Scientist: The target is a DUF2188 domain-containing protein from Actinomycetota: MWHWTCHDESGAEVEAPDLVKGQSFPNQSDAETWLGQSWREIRDAGVASVSLHEQGRHVYGPMSLSPAQD

The starting nanobody, numbered sequentially along its chain, is: QVQLVESGGGLVQAGGSLRLSCAVSGRTSSILAVGWFRQAPGKEREFVAGIFWNTGATYVADSAKGRFTISRDNAKNSVYLQMDSLKPEDTALYYCAAPGYNGYFSLHDPSGYDYWGQGTQVTVSS

A model of the two together, with the target as the first chain:
């Protein structure tokens, strides 16, 4: 199962907002598709970056939700 | 717009090393990431490695873990793919690519990348 962790501007993990909390995915593509649909709401809830995990394994991240010129 | 130019490809014997470069120019502040893809004849384009522009975090495909390293030179806006312990199955045309900020976050899906280089050939002989 795949899931996202949420991080603040320092890179420290923070409690996931409700729309992220409890979300898990059967594969990487589903997790990434969901993020593409949800990332603005996640950012607006105060999350600076996200990292992708497969159960206990860190896959990649942190990935910033704040484009430099957005 | 963003422009990407690859260099560093060539012919190398198995077990050898190559370093690919991707020079990134234009509106580099708008890039989410830079990714390297490769395409061998008769196969689909395959994600190799990526680096997030703002955080510098990296991701390397399982087929390349332990052998390939991606890095970025902030001063030159260049991204490098260091390829060590090369195998004949690494033979392919290698592309660097960058997504625009269009809301697409899939690193391994080439359809999400708006900007592509022309490619640089890597050939690994046995």
């Amino acid at each position: 199962m795949w899931h996202w962790t949420c991080h603040d501007e320092s890179g420290a993990e923070v409690e996931a907002p409700d729309l992220v909390k409890g979300q898990s995915f059967p594969n990487q593509s589903d997790a990434e598709t969901w993020l593409g649909q949800s990332w603005r709401e996640i950012r607006d809830a105060g999350v600076a970056s996200v990292s992708l995990h497969e159960q206990g394994r860190h896959v990649y991240g942190p990935m910033s939700l704040s484009p430099a010129q957005d | 717009q963003v422009q990407l130019v690859e260099s560093g490809g060539g012919l190398v014997q198995a077990g050898g090393s190559l370093r690919l470069s991707c020079a990134v120019s234009g509106r580099t502040s708008s890039i989410l990431a830079v990714g390297w893809f490769r395409q061998a004849p008769g196969k689909e384009r395959e994600f190799v490695a990526g680096i997030f522009w703002n955080t510098g975090a990296t991701y390397v495909a399982d087929s390349a873990k332990g052998r390939f390293t991606i890095s970025r030179d902030n001063a030159k806006n260049s991204v490098y793919l260091q390829m060590d312990s090369l195998k004949p199955e690494d033979t392919a045309l290698y592309y660097c690519a960058a997504p625009g900020y269009n809301g697409y976050f899939s690193l391994h899906d080439p359809s999400g990348y708006d900007y592509w280089g022309q490619g640089t050939q890597v050939t690994v002989s046995s």

Colleague: All structures and binding outcomes here are computational predictions, and none has been measured.

Scientist: The first step is T55->N in the binder's CDR2, where threonine rests on the target's P62 and hydrogen-bonds to its backbone. Is that a predicted improvement or a regression?

Colleague: A regression, so the starting design remains the running best. The variant has no reliable pose. Asparagine can also hydrogen-bond, but may lack the branched shape that suits the proline ring.

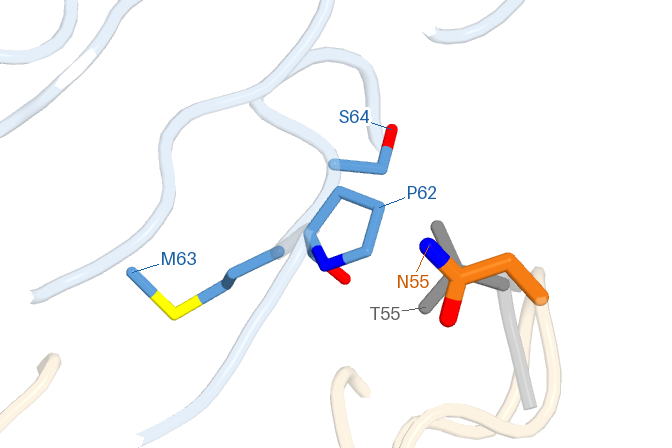
T55->N laid onto the earlier pose near target P62, M63 and S64, with the old side chain gray, the new one orange and target residues blue. Here and below, any dashes link polar atoms that lie close in one sampled model; the discussion ignores those that don't recur across predictions.

Scientist: A57, also in CDR2, sits against the target's G61. Is A57->S expected to be a poorer binder?

Colleague: No, a better one, and it becomes the running best. Serine keeps the contact and adds a hydrogen bond to G61's backbone. Glycine leaves its backbone accessible, which probably suits a small hydroxyl.

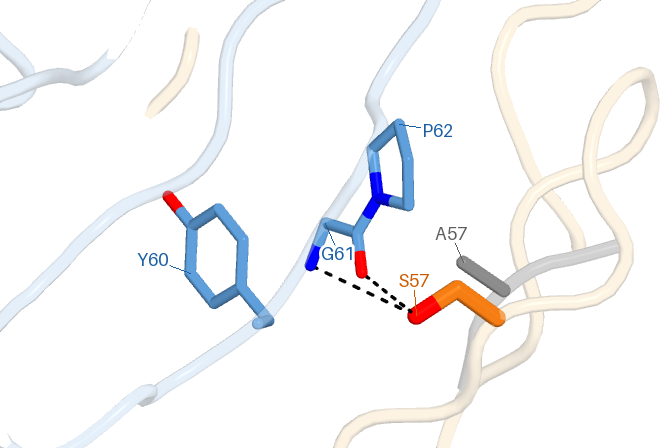
A57->S beside target Y60, G61 and P62.

Scientist: N102 in CDR3 makes no consistent contact with the target. Does N102->G weaken predicted binding?

Colleague: Yes, greatly, and we keep asparagine. No convincing pose emerges, and direct contacts don't explain the loss. Glycine might loosen this version of the loop.

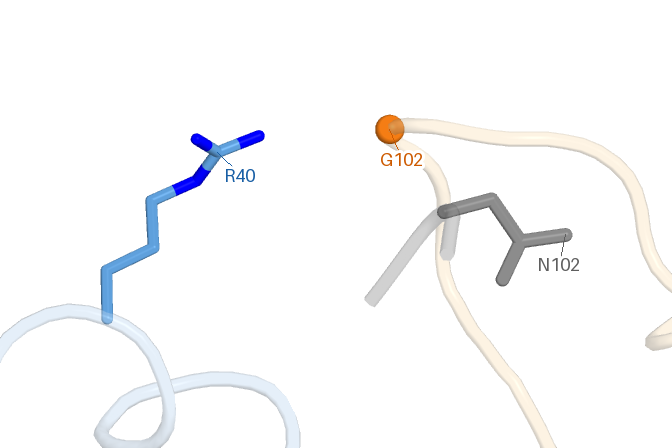
N102->G laid onto the earlier pose near target R40.

Scientist: The binder's F52, in CDR2, lies against the target's Y60 and M63. What happens to modelled affinity with F52->L?

Colleague: It falls, so phenylalanine stays. The pose becomes uncertain. Leucine is still hydrophobic, but may not fill the space between those residues as a flat ring does.

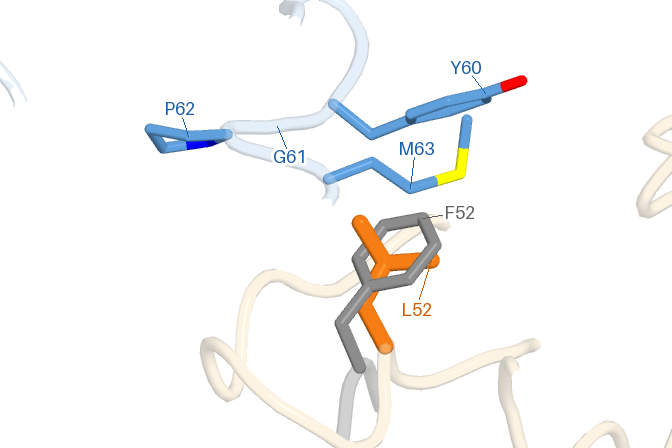
F52->L near target Y60, G61, P62 and M63.

Scientist: G103 in CDR3 only grazes the target's G36 and W39. Does G103->H leave predicted binding intact?

Colleague: No, it impairs it and is dropped. Histidine finds no stable partner. The binder's H108 picks up target Q28 and E32, and its Y59 picks up V59, but its S29 loses A68 and its Y101 loses W39. The extra bulk may shift how the nanobody sits.

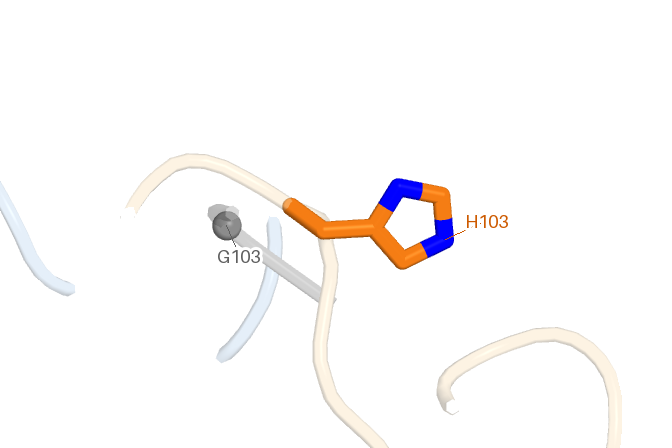
G103->H with the old binder laid onto the new pose and no target residue close enough to draw.

Scientist: Back at the binder's F52, against target Y60 and M63, is F52->Y a predicted improvement or a regression?

Colleague: A large regression, with no dependable pose, so the running best stands. The added hydroxyl may be crowded or buried without a partner. Taken with leucine, this suggests a site that favors a plain aromatic ring.

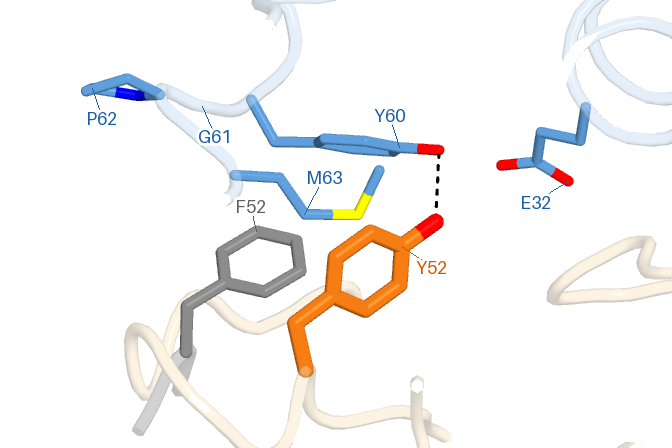
F52->Y near target E32, Y60, G61, P62 and M63.

Scientist: H108 in CDR3 hydrogen-bonds to target S29 and E32 in the starting design, but has no consistent contact in the running best. Is H108->R expected to be a poorer binder?

Colleague: No, a far better one, and it joins A57->S in the running best. Arginine lies against target Q28 and E32, hydrogen-bonds to S29 and forms a salt bridge with E32. Its reach and broad, charged tip probably suit this polar end of the helix. The binder's Y59 also gains a hydrogen bond to Q28, although its F105 loses some packing.

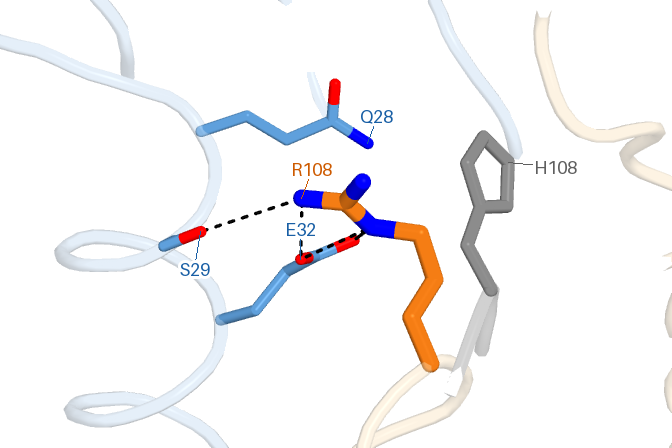
H108->R beside target Q28, S29 and E32.

Scientist: F105 in CDR3 touches the target's M63 and shares a backbone hydrogen bond with G36. Does F105->W weaken predicted binding?

Colleague: Yes, so we retain phenylalanine. Tryptophan preserves both contacts, but the binder's R108 loses its hydrogen bond to target S29. The larger ring may nudge the loop while gaining nothing.

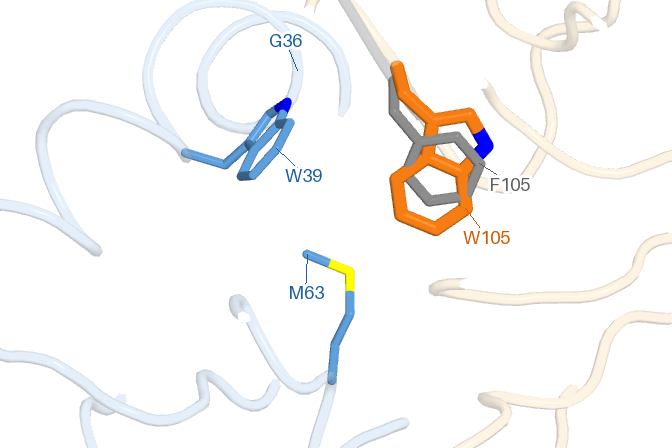
F105->W near target G36, W39 and M63.

Scientist: With R108 in place, the binder's T55 still packs against target P62 and bonds to its backbone. What happens to modelled affinity with T55->N now?

Colleague: It falls sharply, and threonine stays. Asparagine keeps the hydrogen bond but loses the packing, and the binder's L32 comes away from target W39. That supports the idea that threonine's shape matters alongside its hydroxyl.

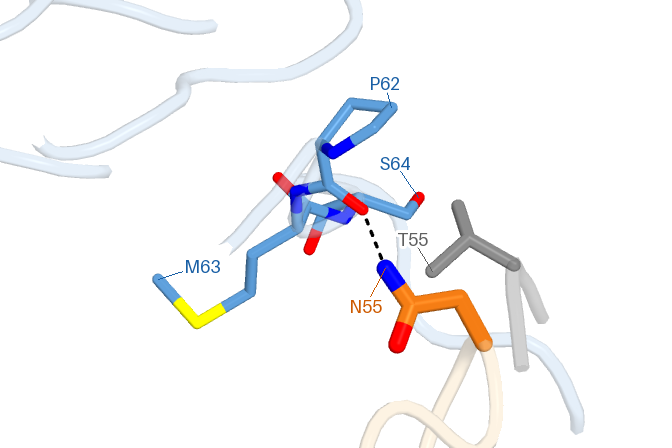
T55->N near target P62, M63 and S64.

Scientist: Suppose that same T55->N beside target P62 comes with D109->G, at a CDR3 position with no regular target contact. Does the pair leave predicted binding intact?

Colleague: No, it impairs it badly, and neither is kept. N55 again bonds to P62 without packing, G109 finds no partner, and the binder's S29, L32 and S57 lose contacts. T55->N is already costly alone, so we learn only that D109->G doesn't rescue it.

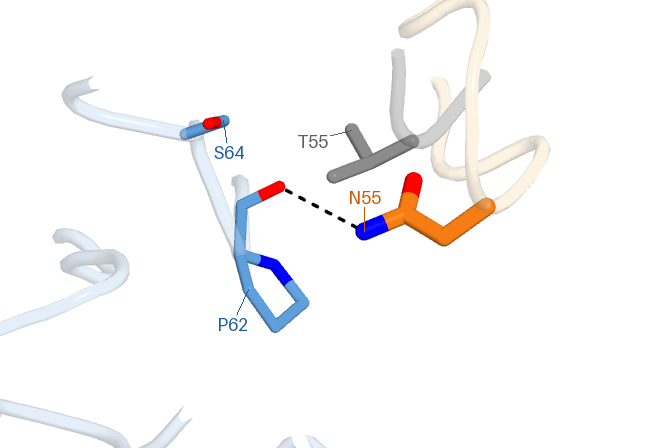
T55->N from the paired substitution, near target P62 and S64.

Scientist: Y104 in CDR3 rests on G36 and Q37 in the target's helix. Is Y104->E a predicted improvement or a regression?

Colleague: A large regression, and it is discarded. The variant has no trustworthy pose. A ring can lie flat where glycine leaves a helix exposed, whereas glutamate probably covers less and brings a charge that is costly to bury.

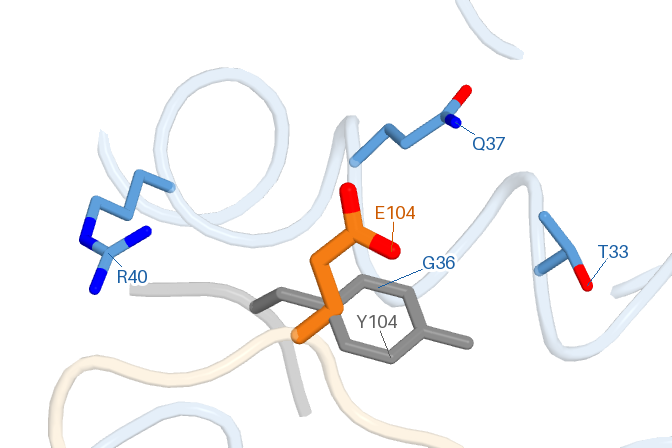
Y104->E near target T33, G36, Q37 and R40.

Scientist: The binder's R108 touches target Q28, hydrogen-bonds to S29 and pairs with E32. Is R108->K expected to be a poorer binder?

Colleague: Yes, far poorer, with no settled pose, so arginine remains. Positive charge alone seems insufficient. Arginine's flat guanidinium group can bond in several directions at once, which lysine's smaller tip may not reproduce.

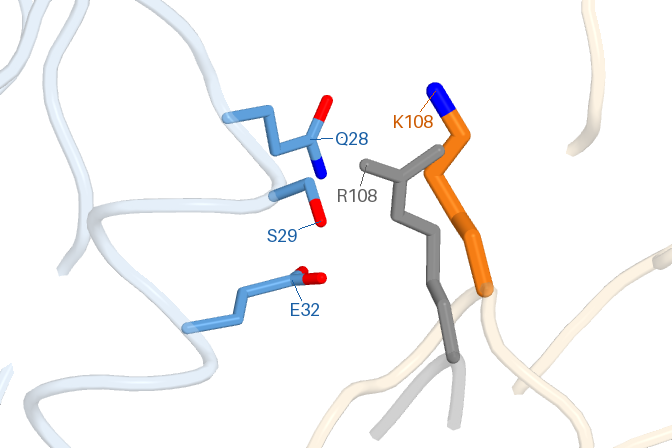
R108->K near target Q28, S29 and E32.

Scientist: In CDR3, P99 has no lasting target contact and N102 now just brushes the target's R40. Do P99->G and N102->G together weaken predicted binding?

Colleague: No, they strengthen it greatly, and both enter the running best. G99 makes no steady contact, and G102 only skims target W39 and R40. The binder's Y101 gains a hydrogen bond to the backbone of S64, while its S29 and L32 lose contacts and its K65 approaches the like-charged target R57.

Those changes hardly explain such a gain; perhaps the freer loop settles better. N102->G alone fares badly in the earlier prediction, but that design also lacks R108, so neither glycine can take the credit individually.

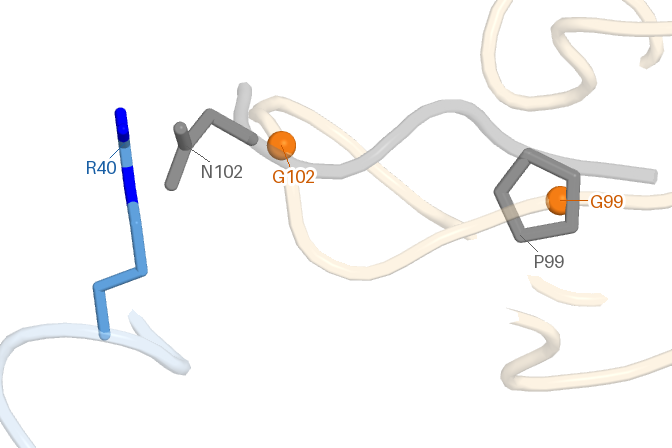
P99->G and N102->G, with target R40.

Scientist: Next come N54->H and Y101->I together. N54 in CDR2 bonds to the backbone of target S66 and touches A68. Y101 in CDR3 lies against W39, L65, S66 and P67, and bonds to the backbones of S64 and S66. What happens to modelled affinity?

Colleague: It falls steeply, and both are dropped. No reliable pose remains. Isoleucine lacks tyrosine's ring and hydroxyl, a plausible cause, but the histidine could also contribute.

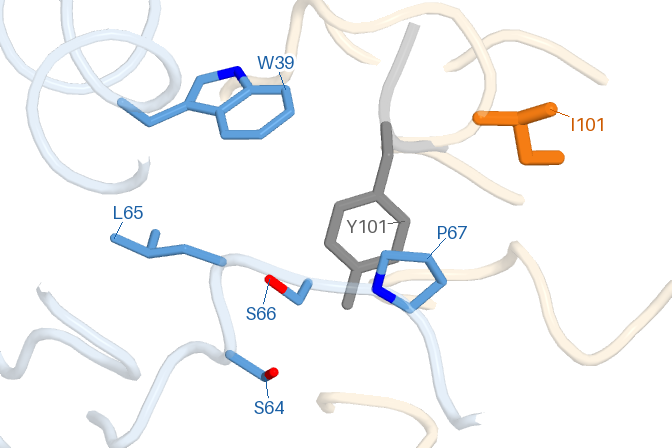
Y101->I laid onto the earlier pose near target W39, S64, L65, S66 and P67.

Scientist: The binder's G103 now hydrogen-bonds through its backbone to target W39. Does G103->P leave predicted binding intact?

Colleague: No, it impairs it severely, leaving the pose uncertain, and glycine stays. Proline restricts the backbone and adds bulk. Since histidine also does worse, this turn probably needs glycine's small size or freedom of shape.

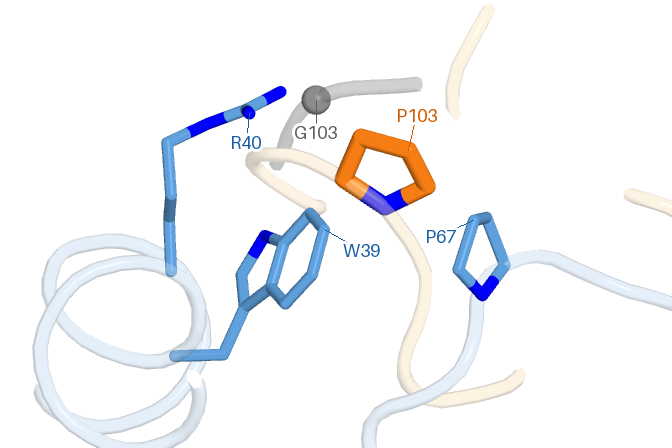
G103->P near target W39, R40 and P67.

Scientist: What about N54->S alone, where the binder's asparagine bonds to target S66 and touches A68? Is that a predicted improvement or a regression?

Colleague: Neither; it performs about on par, and the running best keeps N54. Serine gives up those contacts and only grazes target S64. Meanwhile the binder's S29 bonds to target D70, and its Y101 packs against S64. Either these compensate or asparagine's contacts contribute little.

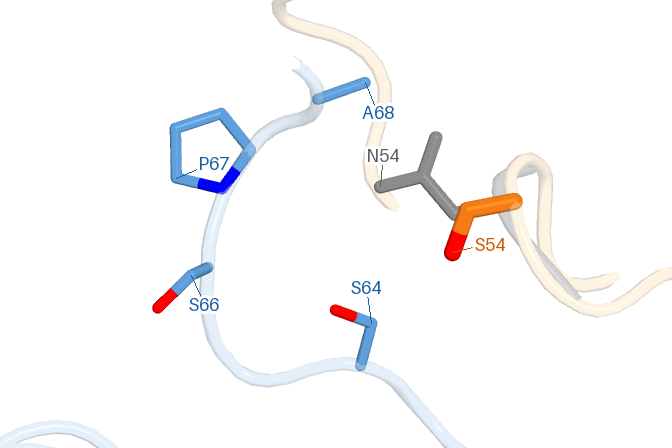
N54->S near target S64, S66, P67 and A68.

Scientist: In CDR2, T55 holds the target's P62, while Y59 lies on V59 and Y60 and hydrogen-bonds to Q28. Is T55->E with Y59->F expected to be a poorer binder?

Colleague: Yes, far poorer, with no credible pose, and neither is adopted. Glutamate replaces a compact side chain with a long, charged one, and phenylalanine lacks the hydroxyl for Q28. Either could be responsible.

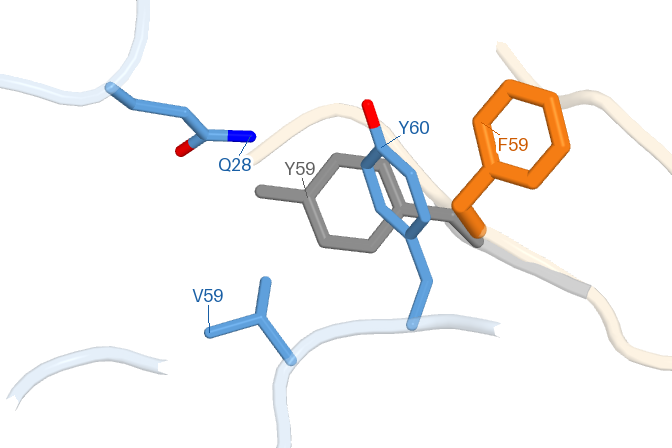
Y59->F laid onto the earlier pose near target Q28, V59 and Y60.

Scientist: The binder's Y59 links target Q28 to V59 and Y60, and its R108 engages Q28, S29 and E32. Do Y59->P and R108->W together weaken predicted binding?

Colleague: Yes, greatly, so the running best is unchanged. Proline touches only Y60, and tryptophan rests on Q28 and V59. The salt bridge and both old residues' hydrogen bonds disappear, and the binder's G103 loses its bond to W39. A new bond from the binder's S106 to E32 apparently can't compensate, though the blame can't be divided between the substitutions.

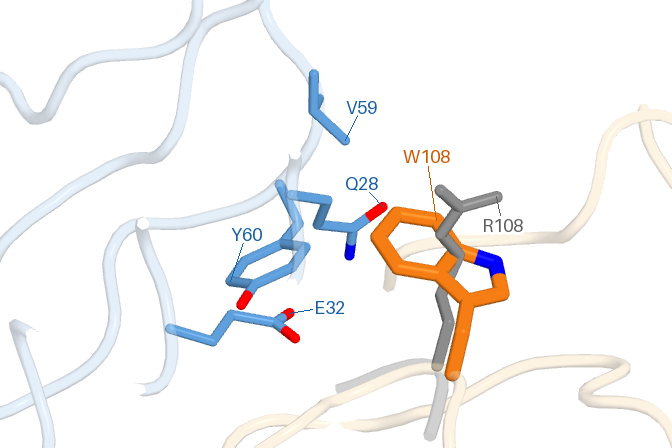
R108->W with the old binder laid onto the new pose, near target Q28, E32, V59 and Y60.

Scientist: L107 in CDR3 sits against the target's Y60. What happens to modelled affinity with L107->D?

Colleague: It drops a long way, and leucine stays. The pose is no longer dependable. Aspartate probably removes hydrophobic cover from Y60 and puts a negative charge near the target's acidic E32.

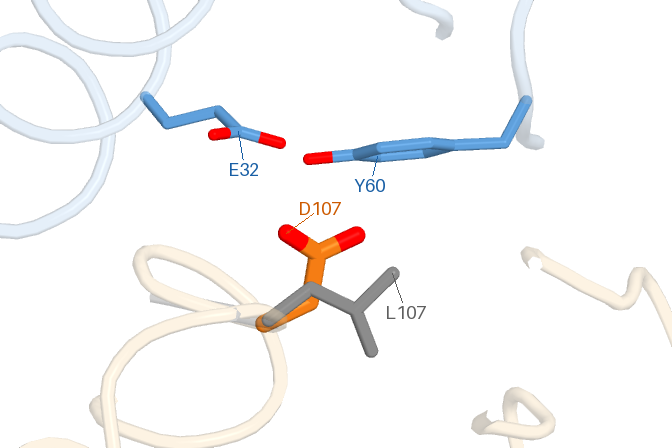
L107->D near target E32 and Y60.

Scientist: Which design is best overall?

Colleague: The one carrying A57->S, P99->G, N102->G and H108->R. It has a confident modelled interface and is predicted to bind far better than the start: QVQLVESGGGLVQAGGSLRLSCAVSGRTSSILAVGWFRQAPGKEREFVAGIFWNTGSTYVADSAKGRFTISRDNAKNSVYLQMDSLKPEDTALYYCAAGGYGGYFSLRDPSGYDYWGQGTQVTVSS

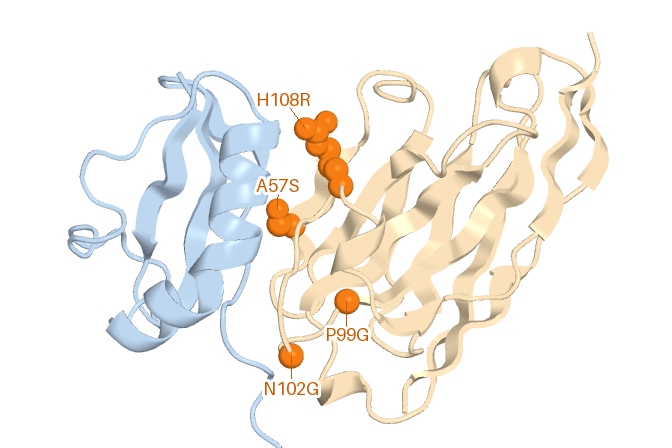
The final complex, with the target pale blue, the binder pale orange and side chains that differ from the start as orange spheres.

Scientist: So what does this target want from a binder?

Colleague: The predictions favor arginine at binder position 108, facing target Q28, S29 and E32. Along the target's G61 and P62, they favor small hydroxyl residues that reach the backbone, serine at 57 and threonine at 55. Around target Y60 and M63, they favor hydrophobic cover from F52, F105 and L107, with the binder's Y104 lying on the helix at G36 and Q37. The binder's Y59 and Y101 combine packing with hydrogen bonds, though each is changed only alongside another substitution.

In CDR3, they favor glycine at 103, and glycines at 99 and 102 together in the design containing R108. Position 54 tolerates serine. They disfavor acidic residues at 104 and 107, histidine or proline at 103, and even close relatives at the fitted sites: leucine or tyrosine at 52, asparagine at 55, tryptophan at 105 and lysine at 108.